Student: The target is an FRG domain-containing protein from Gammaproteobacteria, possibly just one domain of it: MNNEINCISDYLTLAPALESDVLLLFRGQGGHFPLHPKIARNDPHQDTTALEKEMLGELSRRLASNSGFTTMSEWDKLAYAQHYGLATRLLDWTTNPLVALWFACSDLDETSDGRVYMIVTTENMFLDAAKDRSPFYLSRTKIWKPNINNSRIASQNGWFTVHRYSKKDNQFVHLGANKEFSNEIISRVVPGNRKAALLKQLDKLGINHEFIYQGVEGTCNYINWMNGIR

The starting binder is a nanobody: DVQLVESGGGLVQPGGSLRLSCAASGDIPGGGERGWYRQAPGKQRELVATIAGSGYKQYADSVKGRFTISRDNAKNTVYLQMNSLRPEDTAVYYCNADPVGDLRAPGGYWGQGTLVTVSS

Structure prediction before any mutation:
Amino acid sequence: MNNEINCISDYLTLAPALESDVLLLFRGQGGHFPLHPKIARNDPHQDTTALEKEMLGELSRRLASNSGFTTMSEWDKLAYAQHYGLATRLLDWTTNPLVALWFACSDLDETSDGRVYMIVTTENMFLDAAKDRSPFYLSRTKIWKPNINNSRIASQNGWFTVHRYSKKDNQFVHLGANKEFSNEIISRVVPGNRKAALLKQLDKLGINHEFIYQGVEGTCNYINWMNGIR
Amino acid sequence: DVQLVESGGGLVQPGGSLRLSCAASGDIPGGGERGWYRQAPGKQRELVATIAGSGYKQYADSVKGRFTISRDNAKNTVYLQMNSLRPEDTAVYYCNADPVGDLRAPGGYWGQGTLVTVSS
């Protein structure tokens, strides 16, 4: 009730992005989990920096004949890798609050309350192209506006946080505990029993599997959902 | 051990003003969003106003233009200035702290409430 999203209208009161002078970034999750990139979810205390560079190098080796990929910057290669499911230090955000709400509801787990997180951004959070030359050697976690090099970034209005391993803290510090972000993160609860109804409302507004994932796989998943098939 | 203590409630005539305060004792991990909620007799608790660390604010439509939320981070205190009070503002007012980083407190921290009565 207090911080709960029970319908789209209550949610839009929370996320007045159209009237805000401040950039707001949204992320939906099926539960109240630490805000960690995939590379850090199993063990945030492991310094995966060297492993991540090796993984991106292996992708590059396997895609050596793809001229579109081989000419990308290291940053663009990382975003490409994230798009195709490689575990990276990127965490997905969106400027579209309805996209985030979809992700909070999409697991359809009525026994688990979802969450929508909102970053009220400040200038010191943003990547500085002149100083931040590599995603693997950042002095702190940063917000990054990627190039639009795939349809999912375009449809989802996708942004990233680029997380670093902190040798001082001996871990990836999730954003909720990161002193440079935590004061500016707002959380709202999606009751588990409201997820199915919210997905139907989102679909009427054009936000569904087909919109989110683009392509044949997304269309097939959407058709399954329309017919009650998970 | 975190406690939130509201103060400043009372009886006031319509059109009057009150200022509520919410002091936090103890260390609230991550800081985060602070807010005021209210619950009228027989009704569900509703959001009144929230404020993030940078001063980003949200208000319920019913109080916009009449209520102002503010925070003093040095004193770990949040205020609600309530002007042009109406009988329908009568409620118990609760303050809230919702630190995203504190996974032990999934609903955040709540005060015990302070009663505001608007009556002639």

Where does it sit?

Tutor: Everything said here about structures and binding comes from computation, not measurement. Numbering runs sequentially along each chain, without an antibody scheme. The site centers on the target's strand residues L24, Y117, M118, V120 and I185 to R188, with nearby loops. The binder's CDR1 reaches S182, N183 and R188, its CDR2 covers V120, E184 and I186, and its CDR3 extends toward H32, R115 and G176.

Student: What does Y56F+Q58E do? Binder Y56 lies against target L24, M118, V120 and I186, while Q58 hydrogen bonds to R188 and the L14 backbone.

Tutor: It is predicted to be strongly damaging. No reliable binding arrangement emerges. Glutamate cannot donate glutamine's hydrogen bond and phenylalanine lacks the hydroxyl, so either loss might matter.

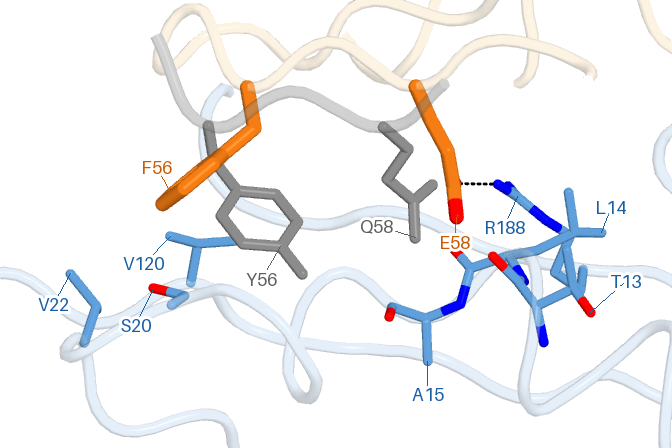
Y56F+Q58E near target L14, V22, V120 and R188, with old side chains gray, new ones orange and target residues blue. Each close-up shows one of several predicted models, with close polar atoms joined by dashes; the text counts only contacts that most of the models share.

Student: And A52L+G53K+Y56N+G101F? Besides Y56's hydrophobic contacts, binder A52 touches target I186, and G53 and G101 make backbone hydrogen bonds with N183 and G176.

Tutor: The predictions indicate severe destabilization of the complex, with no dependable placement. Added bulk may crowd the close backbone contacts, and asparagine would cover hydrophobic surface poorly.

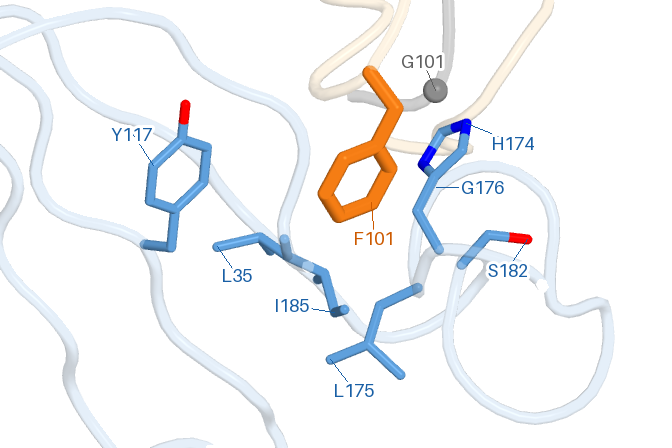
G101F near target Y117, H174, G176 and I185.

Student: What about S54K+G55N? Binder S54 hydrogen bonds to target E184, while G55 has no consistent partner.

Tutor: This design is predicted to be highly damaging, and its position is uncertain. Lysine could complement E184's charge, but this turn may need a compact residue at 54 or glycine's flexibility at 55.

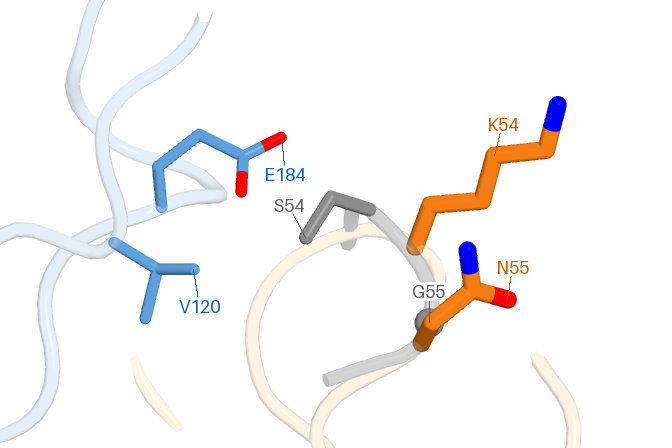
S54K+G55N near target V120 and E184.

Student: How does A52V+D98I fare? Binder A52 touches target I186, and D98 hydrogen bonds to N3.

Tutor: It is predicted to stabilize the complex greatly and becomes the best design so far. V52 contacts target V120, E184 and I186, whereas I98 only grazes N3, S187 and R188. Valine may fill spare room, and isoleucine may avoid burying a charge, but their contributions cannot be separated.

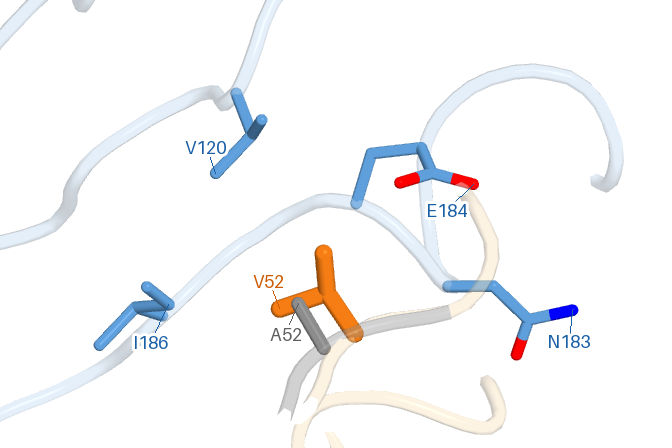
A52V near target V120, E184 and I186.

Student: From there, what of V52I+I98D, changing those same contacts?

Tutor: A large destabilization is predicted. I52 keeps valine's partners, and D98 forms a salt bridge with target R115. The contacts don't explain the drop, though isoleucine might crowd position 52, or aspartate might be costly to bury.

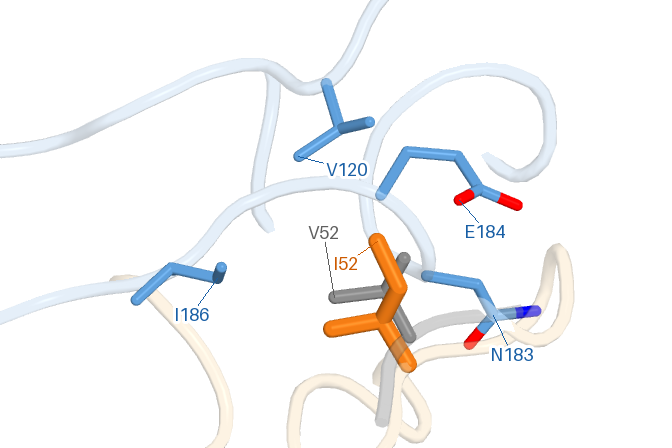
V52I near target V120, E184 and I186.

Student: Consider G30Y+S54H+Q58Y+V100N. Binder G30, S54 and Q58 hydrogen bond to target S182, E184 and L14, respectively, and V100 rests against L35, Y117, G176 and I185.

Tutor: These mutations are predicted to be damaging. The binder shifts, and Y30 takes over V100's patch while N100 makes only glancing contacts. H54 still bonds to target E184, but Y58 has no lasting partner. Asparagine probably suits that largely hydrophobic patch poorly.

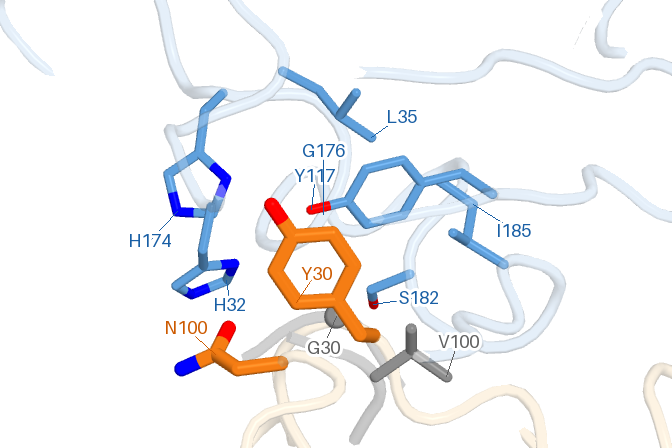
G30Y+V100N near target L35, Y117, G176 and I185, with the old binder overlaid on the new pose.

Student: What happens with Y56W+G107Y? Binder Y56 now touches target S20, V22 and V120, and G107 has no regular contact.

Tutor: The pair is predicted to be advantageous, making this the best design so far. W56 hydrogen bonds to target S20 and covers L24, V120 and I186. Y107 meets M1, E4 and V189 and hydrogen bonds to D113. Either ring could help by combining surface burial with a polar contact.

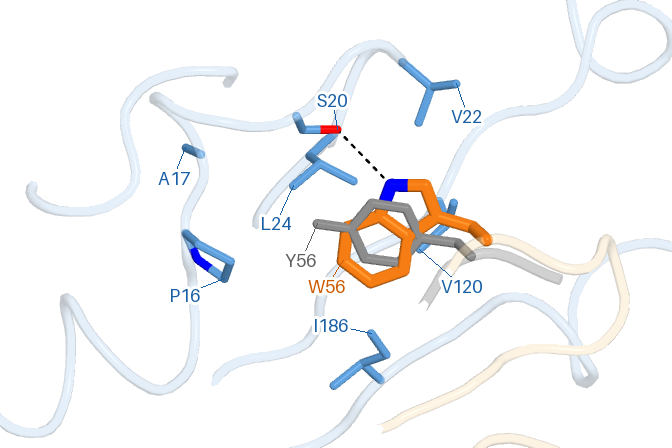
Y56W near target S20, L24, V120 and I186.

Student: And G30S+W56F+P106G+Y107G? It changes both those rings, plus binder G30 and P106, whose backbones bond to target S182 and R115.

Tutor: The complex is predicted to be destabilized. F56 touches target S20, V22 and V120 without a hydrogen bond. S30 and G106 lose their bonds, though G107 gains one to N3. The missing polar group at 56 or a floppier CDR3 could be responsible.

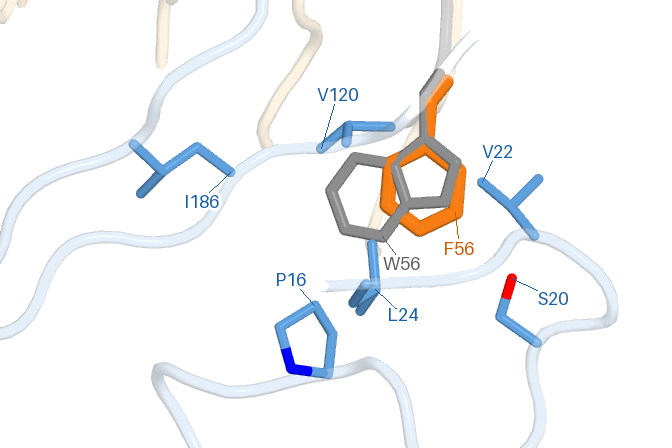
W56F near target S20, V22, L24 and V120.

Student: What about G30H+V52N+W56F+G101E? Alongside the G30 and W56 contacts, binder V52 sits against target V120, E184 and I186, and G101 brushes H32.

Tutor: The prediction is heavily damaging, with no trustworthy arrangement of the complex. Polar asparagine between target V120 and I186 is one plausible cause among these mutations.

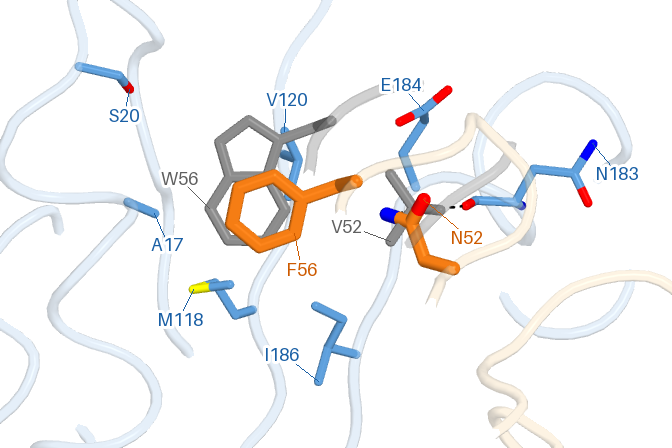
V52N+W56F near target S20, V120, E184 and I186.

Student: How about W56Y+I98E+R104D+Y107G? Besides the two rings, it replaces binder I98, which touches target N3, and R104, which has no stable partner.

Tutor: Together they are predicted to destabilize the complex. Y56 contacts target V22 and V120, E98 and G107 merely skim the surface, and D104 stays unengaged. Lost ring contacts could matter, as could extra negative charge in CDR3.

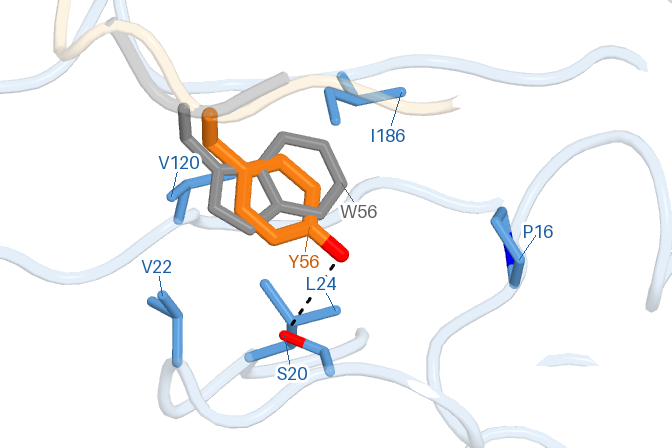
W56Y near target V22, L24 and V120.

Student: And G32L+W56S? Binder G32's backbone bonds to target N183, and W56 covers L24, V120 and I186.

Tutor: Major damage is predicted. L32 loses that bond, and S56 scarcely reaches target V120. Serine probably leaves the hydrophobic patch uncovered, while leucine may distort the glycine-rich CDR1.

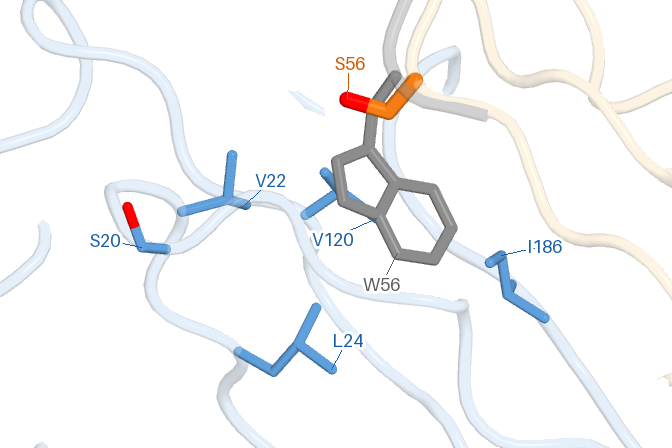
W56S near target L24, V120 and I186.

Student: What does W56Y+G101A do? Binder W56 has the same contacts, and G101 lightly touches target H32.

Tutor: It is predicted to be tolerated, with no clear change, so the best design so far stays. Y56 contacts target P16, V22 and V120 and hydrogen bonds to the A17 backbone. A101 grazes H174, G176 and A177. Tyrosine, also a ring with a hydrogen bond donor, seems able to stand in for tryptophan.

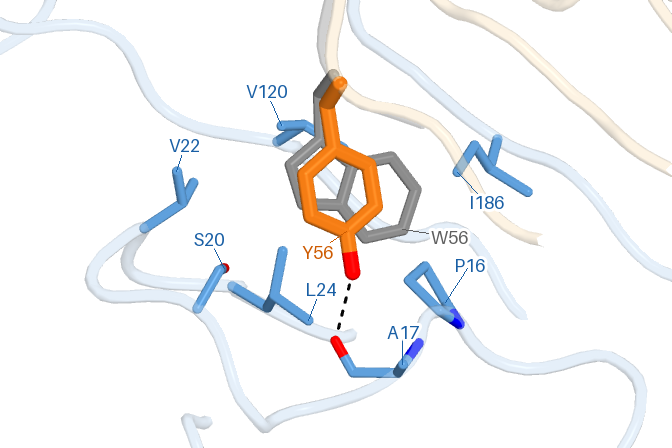
W56Y near target P16, A17, V22 and V120.

Student: What of G30S+Y107G? Binder G30 bonds to target S182, and Y107 meets M1, E4, D113 and V189.

Tutor: This is predicted to leave stability about the same, and it isn't carried forward. Those contacts largely disappear, but the binder's framework residues Y37 and W110 gain contacts with target N3, perhaps compensating. That points toward W56F or P106G in the earlier damaging design containing this pair.

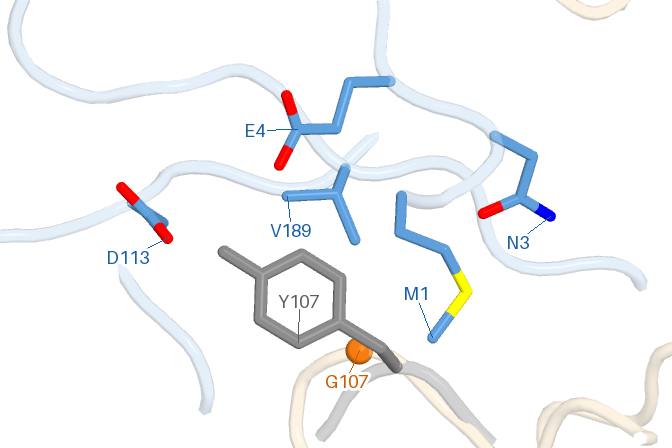
Y107G near target M1, E4, D113 and V189.

Student: And V100H+L103Y? Binder V100 lies against target Y117, G176 and I185, and L103 against H32.

Tutor: The predicted effect is damaging. H100 moves along the target's strand, hydrogen bonding to I185 and S187, while Y103 meets P34. Binder P106 loses its bond to target R115. The new polar contacts may not repay the loss of valine's hydrophobic fit.

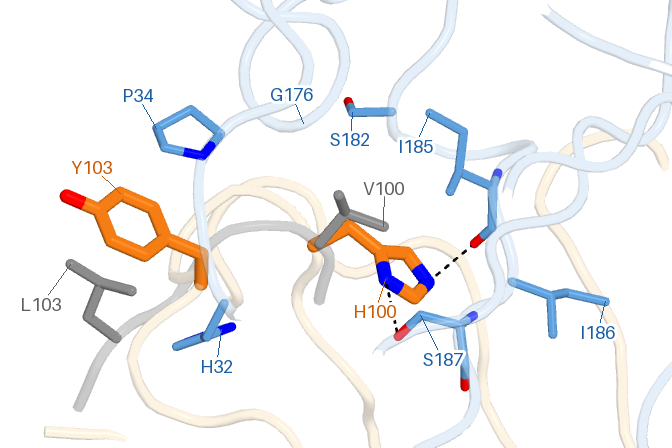
V100H+L103Y near target H32, P34, I185 and S187.

Student: What about P29F+W56Y+Q58I+G101A? Binder P29 has no persistent contact, W56 covers its patch, Q58 bonds to the target's T13 backbone and touches P16, and G101 brushes H32.

Tutor: These mutations are predicted to stabilize the complex, giving a new best design so far. Y56 contacts target V22, L24 and V120, and A101 makes a backbone hydrogen bond with G176. F29 grazes N183, and I58 skims T13, L14, M118 and I186. Since W56Y+G101A alone makes no clear difference, the gain probably involves P29F, Q58I or both, though their light contacts hardly explain it.

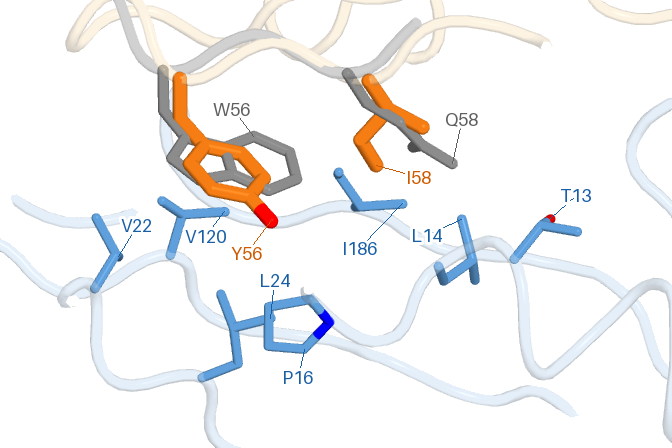
W56Y+Q58I near target L14, V22, L24 and V120.

Student: Which design is best overall?

Tutor: That last one, with this sequence: DVQLVESGGGLVQPGGSLRLSCAASGDIFGGGERGWYRQAPGKQRELVATIVGSGYKIYADSVKGRFTISRDNAKNTVYLQMNSLRPEDTAVYYCNAIPVADLRAPYGYWGQGTLVTVSS

It carries P29F+A52V+Q58I+D98I+G101A+G107Y, with tyrosine restored at 56. Its interface is modelled confidently and is predicted to be far more stable than the starting one.

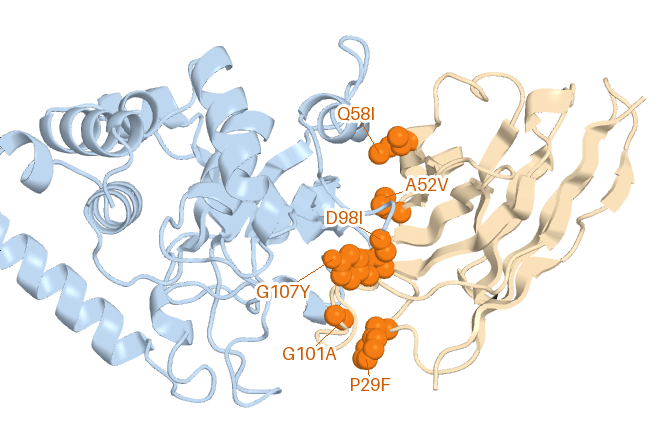
The final complex, with the target pale blue, the binder pale orange and side chains that differ from the start as orange spheres.

Student: So what does this target want from a binder?

Tutor: The predictions favor hydrophobic cover with hydrogen bonds around its edge. That means valine at binder position 52 against target V120 and I186, tyrosine or tryptophan at 56 over L24 and V120, and valine at 100 against Y117 and I185. Isoleucine suits 58 and 98, and glycine or alanine suits 101 beside target G176. Tyrosine at 107 fits but appears dispensable.

They also favor keeping binder G32, G53 and S54 against target N183 and E184, E33 paired with R188, and P106 bonded to R115. Avoid small polar residues or phenylalanine at 56, larger or polar replacements at 52, acidic residues at 98 and polar ones at 100. These preferences remain inferences, because every design changes several positions at once.